# Minibinder variants against PTS sugar transporter subunit IIA

The target is PTS sugar transporter subunit IIA from *Faecalibaculum rodentium*.

Target sequence: MFFFFSPDLIFLHQAFEDKETLLRFMTVWLEEKGYCSSGLYQSALRREQLTSTSIGSSIAFPHGDPEYVNESHVVLMTLEKPMLWDGEEMADIIFFAAFNMNSREEKRRIETFYKELIPCISDREFMTMLKTARDSVQLYKDLFH

Starting binder sequence: NNDAFFDFAFFSAKQLVKLFSKSGNKKDKKIIVRLLKIDLDDLENYSFDDEMKKIRKTAEKILKEVEDELEEEE

Folding the sequences together gives this model.
């Protein structure tokens, strides 16, 4: 069982013109849900201007400033085609982490999230299931429930 | 004021250092190192904090160990 995932925060086989529009889509969605404030987009964009958030295997972990996060969530997005994420690496799986560390329980959940996710994203079968899934509710039930 | 941003990067780096020490899987270690690099980059713009400097030094040692380990033959 994974904390922070939900079916309405999983977007499969998406297409965006560039990273800026992708980040805007995810942060606006989180804001409309009440999960973050309007500052999250600009803070995430500023972070992308510093150094890469790519972690290899076509995965990226963009993130923004926790001060703009009201409730911790992770947006999972897969892209129809890989996107140039920085000057050198492509990404087609995006985990946007919107984390809040205001409580001891929240910190413990984040610790558990790392422990559970890392073995999964290093696993070829798990990654194949992510890349081929086209139903976010079913994917959630199969991998993140 | 970016205190929350640096607090998270510091917390994240501490968790990744723990996970690295407990992992026996090279694939997991490779991912941990990449995530740890992101946190170290986040912390690089923070001007000073003795506690953060200690974690940064430990994480940099881990990055070096992984680079050396990947170059070894088995």
């Amino acid at each position: 069982m994974f904390f922070f995932f939900s079916p309405d925060l999983i977007f499969l086989h998406q297409a965006f013109e560039d990273k800026e529009t992708l980040l805007r889509f995810m942060t606006v969605w989180l804001e409309e849900k009440g999960y973050c404030s309007s500052g999250l987009y600009q803070s995430a964009l500023r972070r992308e201007q510093l150094t890469s958030t790519s972690i290899g295997s076509s995965i990226a972990f963009p993130h923004g400033d926790p001060e703009y996060v009201n409730e911790s969530h992770v947006v999972l997005m897969t892209l129809e085609k890989p996107m140039l994420w920085d000057g050198e690496e492509m990404a087609d799986i995006i985990f946007f982490a919107a984390f809040n560390m205001n409580s001891r329980e929240e910190k413990r959940r984040i610790e558990t999230f790392y422990k559970e996710l890392i073995p999964c994203i290093s696993d070829r079968e798990f990654m194949t299931m992510l890349k081929t899934a086209r139903d976010s509710v079913q994917l959630y039930k199969d991998l993140f429930h | 004021n970016n205190d929350a941003f640096f607090d998270f990067a510091f917390f994240s780096a501490k968790q990744l250092v723990k996970l690295f020490s407990k992992s026996g899987n090279k694939k997991d270690k490779k991912i941990i190192v990449r995530l740890l690099k992101i946190d170290l980059d986040d912390l690089e713009n923070y001007s000073f904090d003795d506690e953060m400097k200690k974690i940064r030094k430990t994480a940099e040692k881990i990055l070096k160990e992984v680079e050396d380990e990947l170059e070894e033959e088995e």

All structures and effects on binding reported here come from computation, not experiment.

## 1. L19Q+R34F

Per the model, L19Q+R34F greatly impairs recognition of the target, so the starting design remains the baseline. In binder helix 1, Q19 keeps the leucine's contacts with target Y114 and K115. In helix 2, F34 still touches target I55 but loses the arginine's salt bridge to E89 and hydrogen bond to the S54 backbone. These losses are a plausible cause, although the swaps are not tested separately.

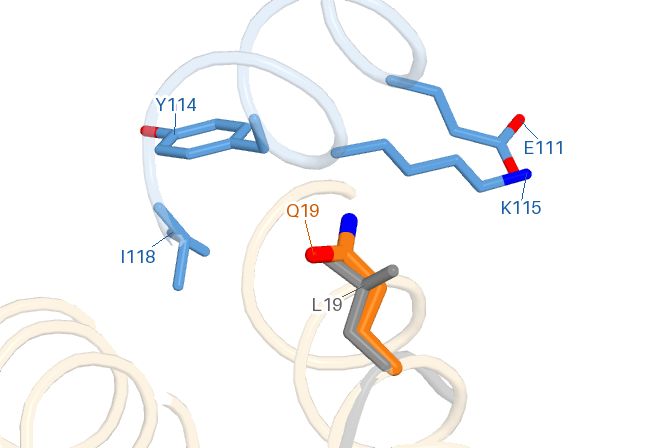
L19Q beside target E111, Y114, K115 and I118, with the old side chain gray, the new one orange and target residues blue. Only one of the repeated predictions is pictured each time, with dashes for its possible hydrogen bonds; the discussion ignores those that don't recur across predictions.

## 2. F11Q+L19F

With F11Q+L19F, predicted target engagement falls far below the baseline, and the variant is dropped. The model cannot place it reliably. In the baseline, binder F11 rests on target M101, K107 and I110, a largely nonpolar surface that glutamine may cover poorly. Phenylalanine at 19 could also crowd target Y114.

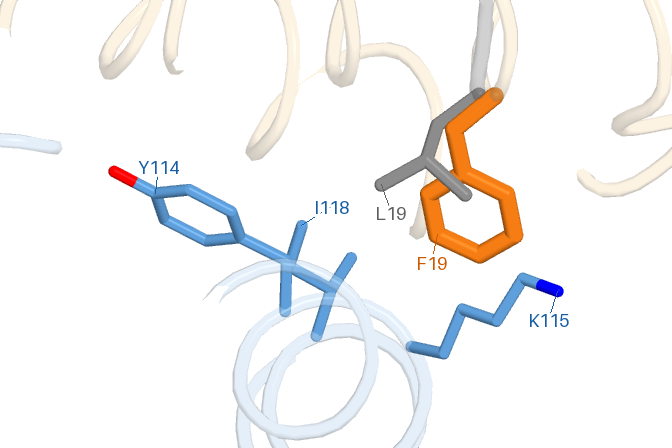
L19F near target Y114, K115 and I118.

## 3. D7Y+R34T+I38S+D42W

The predicted effect of D7Y+R34T+I38S+D42W is much weaker binding, and the baseline stands. No dependable pose emerges. Binder D7 only grazes the target, but the helix 2 swaps remove the side chains that pair with target E89 (R34), lie against T53 (I38) and bond to R47 and H63 (D42). Their individual costs are unknown.

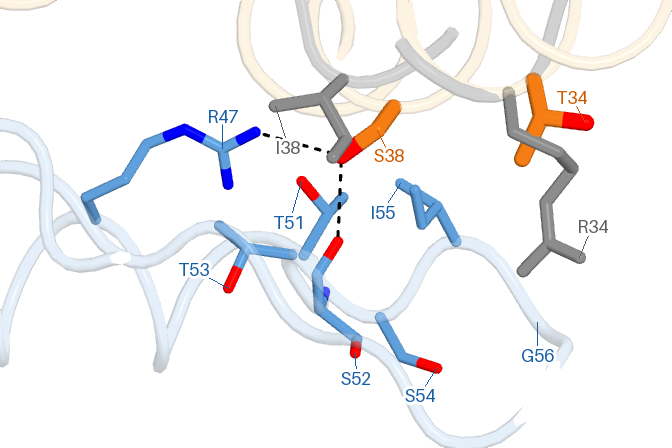
I38S and R34T near target R47 and the T51–G56 loop.

## 4. A4K+Q15T

Under A4K+Q15T, predicted affinity holds steady, and neither swap is kept. Binder K4 touches target E67 as alanine does, forming no salt bridge despite the opposite charges. T15 retains target E111 and adds Y114, while binder F11 and L16 also reach E111 and Y114, respectively. The extra contacts bring no clear benefit.

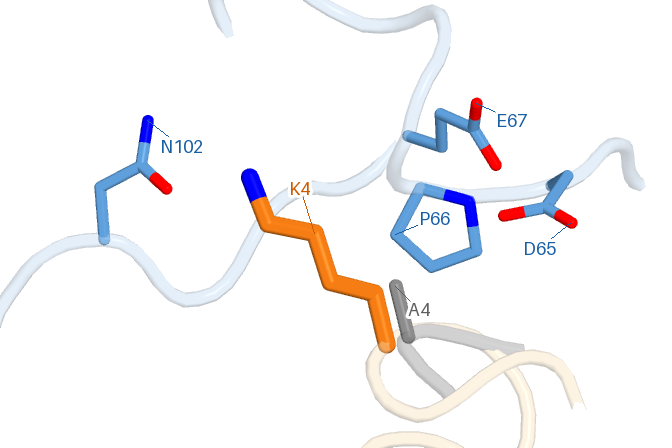
A4K near target D65, P66, E67 and N102.

## 5. F5Y+I38Y

According to the model, F5Y+I38Y impairs recognition, leaving the baseline in place. Binder Y5 keeps target D65 but trades P66 for R47, and Y38 leaves T53 for R47 as well. Hydrogen bonds from binder R34 to the target S54 backbone and from D41 to T51 disappear. A bulky ring at 38 may push helix 2 away from this loop.

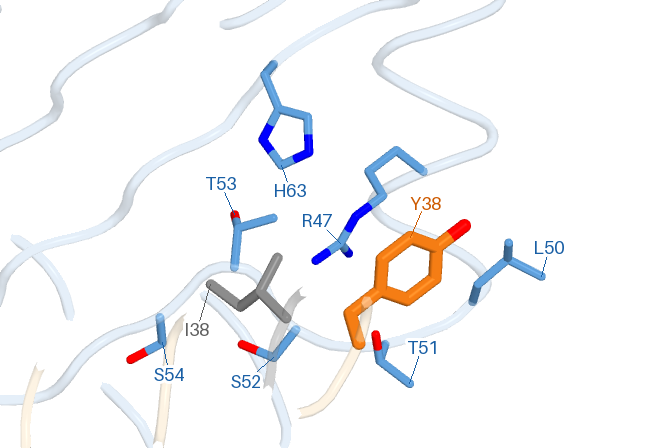
I38Y near target R47, L50–S54 and H63.

## 6. A4T+F8W+F11M+I38G

For A4T+F8W+F11M+I38G, computed engagement is sharply reduced, and the variant is set aside. Its position on the target is uncertain. Binder F8 and F11 normally cover target P66, F99, M101 and I110 between them, and tryptophan and methionine may fit this hydrophobic patch less well. Glycine at 38 also removes the side chain facing target T53 and could destabilize helix 2.

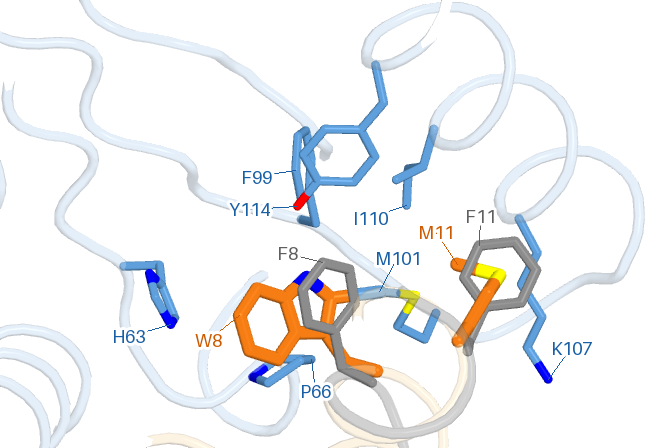
F8W and F11M near target H63, P66, F99, M101, K107, I110 and Y114.

## 7. L19I+L35F+I38V+L70I

L19I+L35F+I38V+L70I is expected to weaken binding and is not adopted. Binder F35 keeps target I55, F61 and I118 and adds Y114 and I121. I19 preserves the leucine's contacts, V38 stays on target T53 with a backbone hydrogen bond to R47, and position 70 has no lasting target contact. Binder F5 loses target P66, and F8 trades I110 for H63. The larger ring at 35 may shift the helices, but the contacts identify no clear cause.

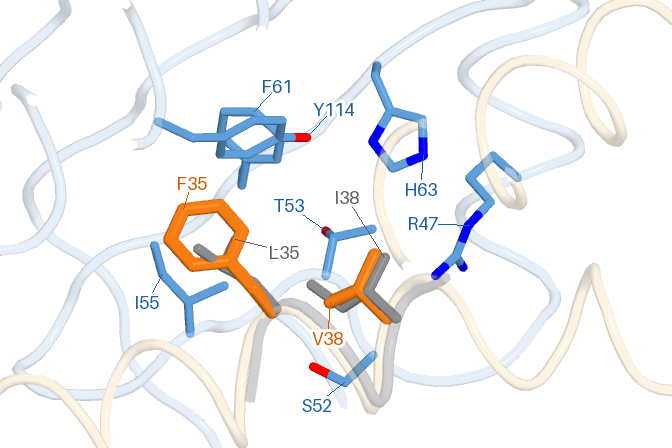
L35F and I38V near target R47, T53, I55, F61, H63 and Y114.

## 8. A4M+I32L

Under A4M+I32L, modelled affinity drops steeply, so the baseline is unchanged. The model finds no trustworthy binding arrangement. In the baseline, binder A4 touches target E67 and I32 touches I118. Position 4 accepts a long lysine in variant 4, which casts suspicion on I32L, but the contacts do not explain so large a loss.

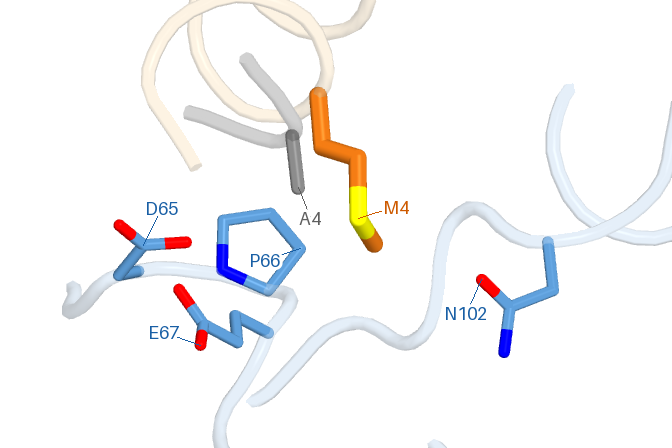
A4M near target D65, P66, E67 and N102.

## 9. N2S+D39F

Per the model, N2S+D39F enhances recognition, and this variant becomes the baseline. In the binder's N-terminal loop, N2 only brushes target D65, whereas S2 hydrogen-bonds to it through backbone and side chain and touches E67. In helix 2, D39 has no lasting contact, whereas F39 lies against target F61, H63 and Y114. Binder L16 also gains Y114, and F8 trades I110 for H63.

A hydroxyl suits the acidic D65, and a phenyl ring suits the aromatic cluster better than a carboxylate does. Either swap or both could supply the gain.

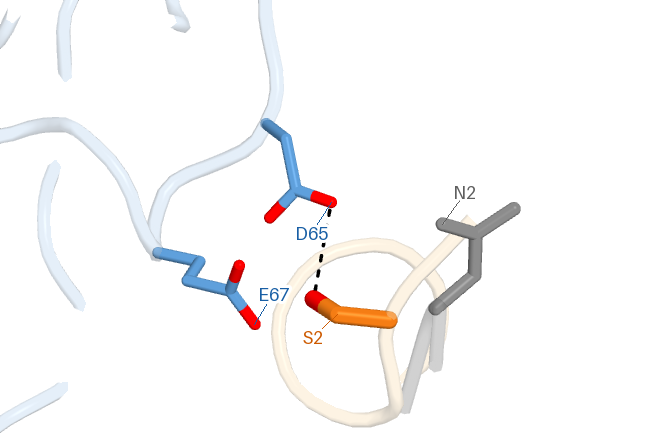
N2S near target D65 and E67.

## 10. F8Q+L16I+L19F+I38F

With F8Q+L16I+L19F+I38F, predicted engagement is far below the new baseline, which is retained. The variant has no reliable pose. Glutamine replaces the binder ring that covers target H63, P66, F99 and M101, and both leucines on target Y114 change shape. F38 puts a ring beside target T53, where crowding is already suspected from variant 5.

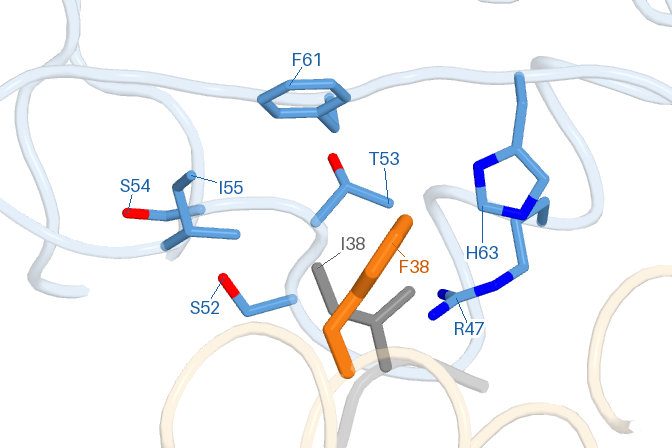
I38F near target R47, S52–I55, F61 and H63.

## 11. N1F+S12H

The predicted effect of N1F+S12H is weaker binding, and both swaps are discarded. Binder N1 scarcely reaches the target, whereas F1 lies along target S43, R46, R47 and L50. H12 keeps the serine's hydrogen bond to target Y114 and adds F99. However, binder L16 loses Y114, and F39 loses both F61 and Y114. The larger histidine may disturb its neighbors' packing around that tyrosine.

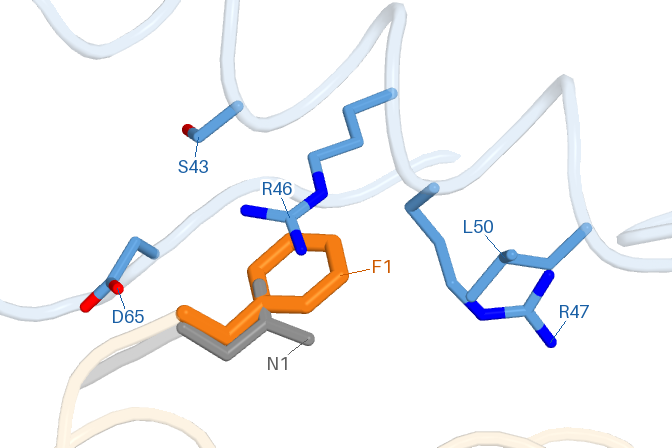
N1F near target S43, R46, R47, L50 and D65.

## 12. F5Y+D7E+I32V+D42P

Under F5Y+D7E+I32V+D42P, predicted affinity stays about level, and the baseline is kept. Binder Y5 adds hydrogen bonds to target R47 and H63, the longer E7 forms a salt bridge with K107, and V32 still touches I118. P42 rests on target R47 and L50 but gives up the aspartate's bonds to R47 and H63. These gains and losses may cancel. Tolerance of Y5 here also points toward I38Y as the problem in variant 5.

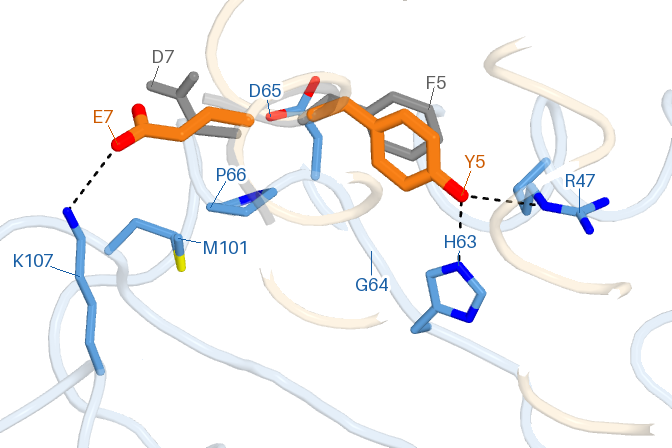
F5Y and D7E near target R47, H63–P66, M101 and K107.

## 13. L19I+D41R

In the model, L19I+D41R leaves recognition essentially intact and is not carried forward. Binder I19 keeps target Y114 and K115 and adds I118. R41 touches target T51 without the aspartate's hydrogen bond, and binder F5 loses P66. An aliphatic residue of leucine's size appears acceptable at 19, and the bond to T51 seems dispensable.

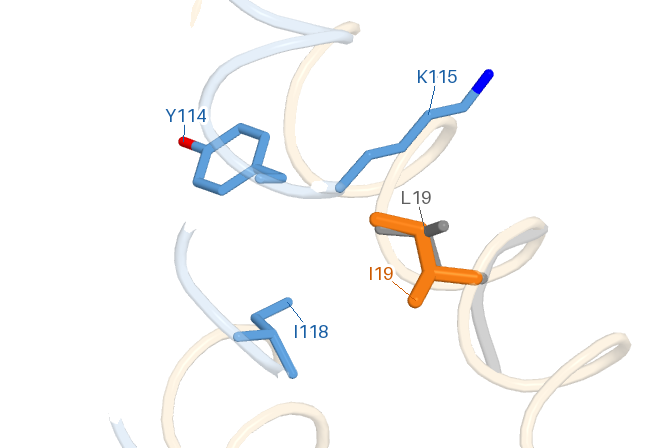
L19I near target Y114, K115 and I118.

## 14. N1S+Q15N

For N1S+Q15N, computed engagement is comparable to the baseline, which stays. Binder S1, like asparagine, only skims the target, and the shorter N15 still reaches target E111. Binder F8 regains target I110 while S2 loses E67. Together with variant 4, this suggests that position 15 accepts several polar side chains.

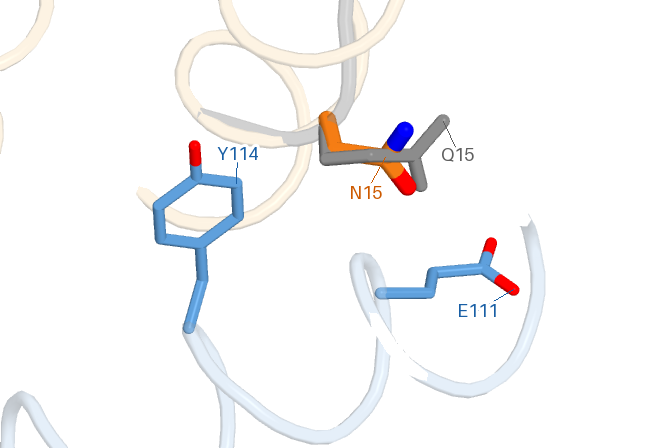
Q15N near target E111 and Y114.

## 15. F5Y+F8N+F11W+Q15P

F5Y+F8N+F11W+Q15P is expected to make binding much weaker and is rejected. Binder N8 loses target H63 and F99, W11 loses I110, and Y5 keeps only D65. Binder S2 also loses its hydrogen bonds to D65. P15 still touches target E111, but proline can distort a helix. Poorer coverage of the hydrophobic patch and a disturbed helix 1 may both contribute.

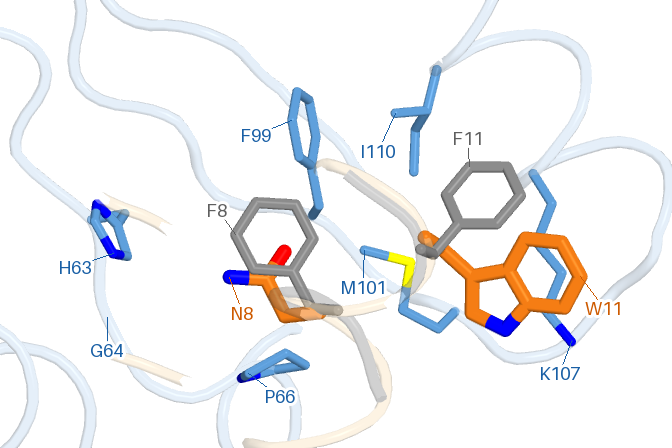
F8N and F11W near target H63, P66, F99, M101, K107 and I110.

## 16. R34S+L35K

Under R34S+L35K, predicted affinity goes down sharply, and the baseline holds. The model cannot settle on a pose. Serine at binder position 34 is uncharged and probably too short to replace arginine's links to target E89 and S54. Lysine at 35 would bring a charge to the nonpolar target residues I55, F61 and I118. Either could be costly.

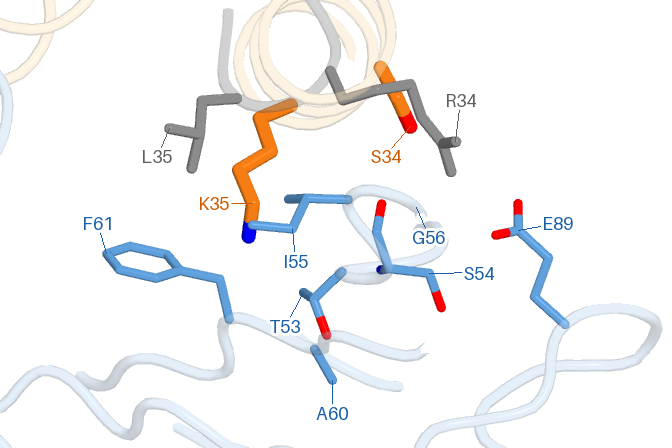
L35K and R34S, laid onto the baseline's pose, near target T53–G56, F61 and E89.

## 17. F5M+D28E+I32V+D42E

Per the model, F5M+D28E+I32V+D42E leaves recognition about the same, so none of the swaps is retained. Binder E42 preserves the salt bridge to target R47 and hydrogen bond to H63, as suits another carboxylate. M5 keeps target D65 and exchanges P66 for R47 and G64. E28 adds target P119, and V32 stays on I118. Binder S2 loses its backbone bond to D65, which may offset any benefit.

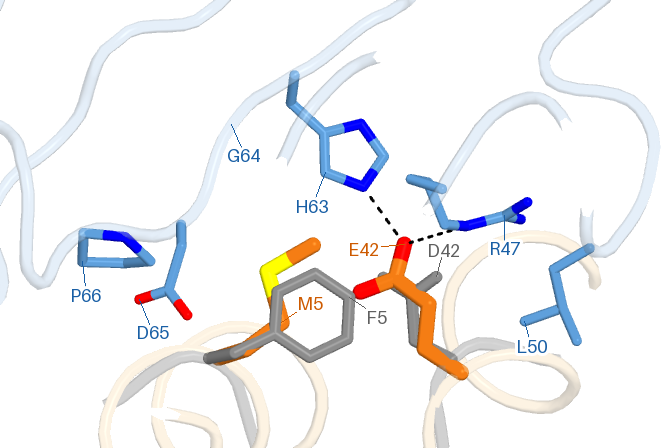
F5M and D42E near target R47, L50 and H63–P66.

## 18. G24K+N25P+D28E+I38V

With G24K+N25P+D28E+I38V, predicted engagement improves, and the variant becomes the baseline. Binder positions 24 and 25, in the loop before helix 2, make no lasting target contact before or after. E28 keeps target I118 and adds P119 but loses the hydrogen bond to S122. V38 matches the isoleucine's contacts with target R47 and T53, and binder I31 gains I55.

Proline may stiffen the loop, and the smaller valine may let helix 2 sit closer. However, D28E and I38V both appear in earlier variants that bring no gain, and the cause is not isolated.

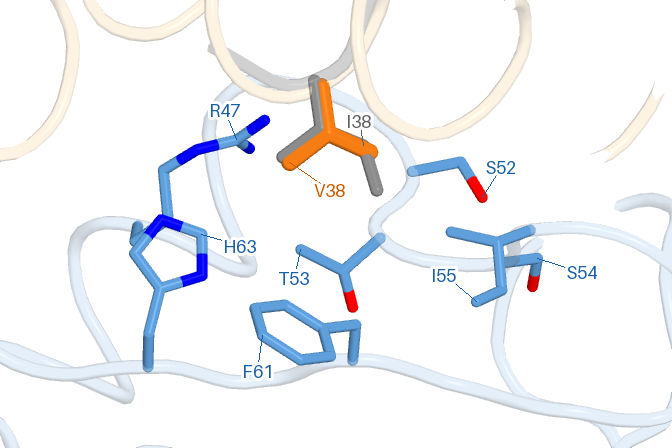
I38V near target R47, S52–I55, F61 and H63.

## 19. N1F+F8L

The expected effect of N1F+F8L is that binding gets neither stronger nor weaker, and the baseline is retained. Binder L8 loses target H63 but keeps P66, F99 and M101, suggesting that a nonaromatic hydrophobe can serve here. F1 adds contacts with target S43, R46 and R47, which could mask a small cost. Its tolerance here makes S12H the likelier liability in variant 11.

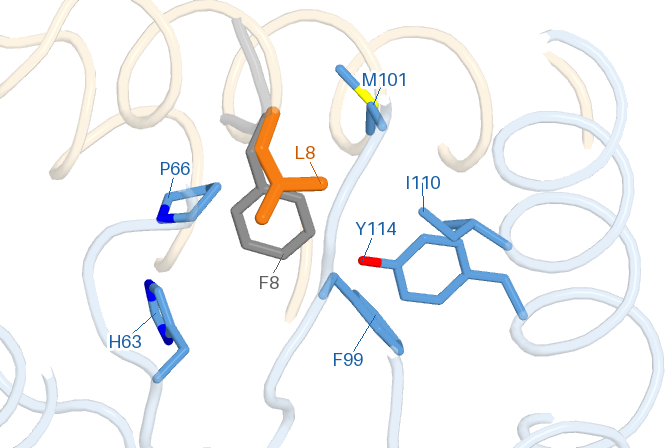
F8L near target H63, P66, F99, M101, I110 and Y114.

## Final design and target preferences

The best design is variant 18, which carries N2S+G24K+N25P+D28E+I38V+D39F. It is predicted to bind far better than the starting design, with a confidently modelled interface.

Final binder sequence: NSDAFFDFAFFSAKQLVKLFSKSKPKKEKKIIVRLLKVFLDDLENYSFDDEMKKIRKTAEKILKEVEDELEEEE

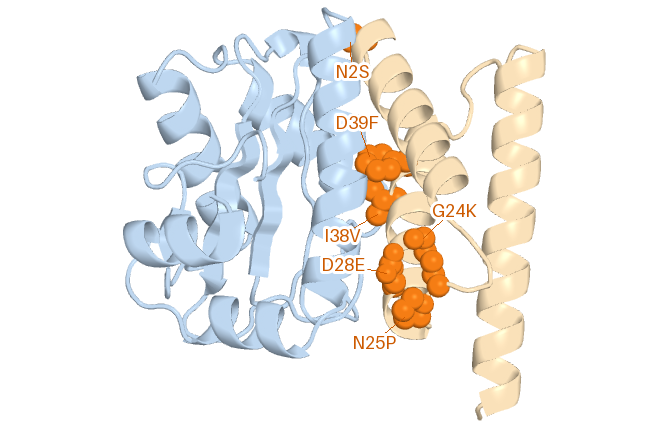
The final complex, with the target pale blue, the binder pale orange and side chains that differ from the start as orange spheres.

Because every variant combines swaps, preferences at single positions are inferences. In binder helix 1, the predictions favor phenylalanine or leucine at 8 and phenylalanine at 11, over the target patch of P66, F99, M101 and I110. Around target Y114, they favor a small serine at 12, leucine at 16, and leucine or isoleucine at 19. Serine at 2 suits target D65.

In helix 2, they favor arginine at 34 for target E89 and the S54 backbone, and leucine at 35 for I55, F61 and I118. Isoleucine or valine fits at 32 beside target I118 and at 38 beside T53. Phenylalanine at 39 covers target F61, H63 and Y114. An acid at 42 complements target R47 and H63, although it appears replaceable when Y5 bonds to those residues. Binder positions 1, 5 and 41 are comparatively permissive.

The predictions argue against replacing R34, placing polar residues at 8, 11 or 35, and putting aromatic rings at 19 or 38. Added contacts alone are no assurance of stronger predicted binding, especially when neighboring residues lose theirs.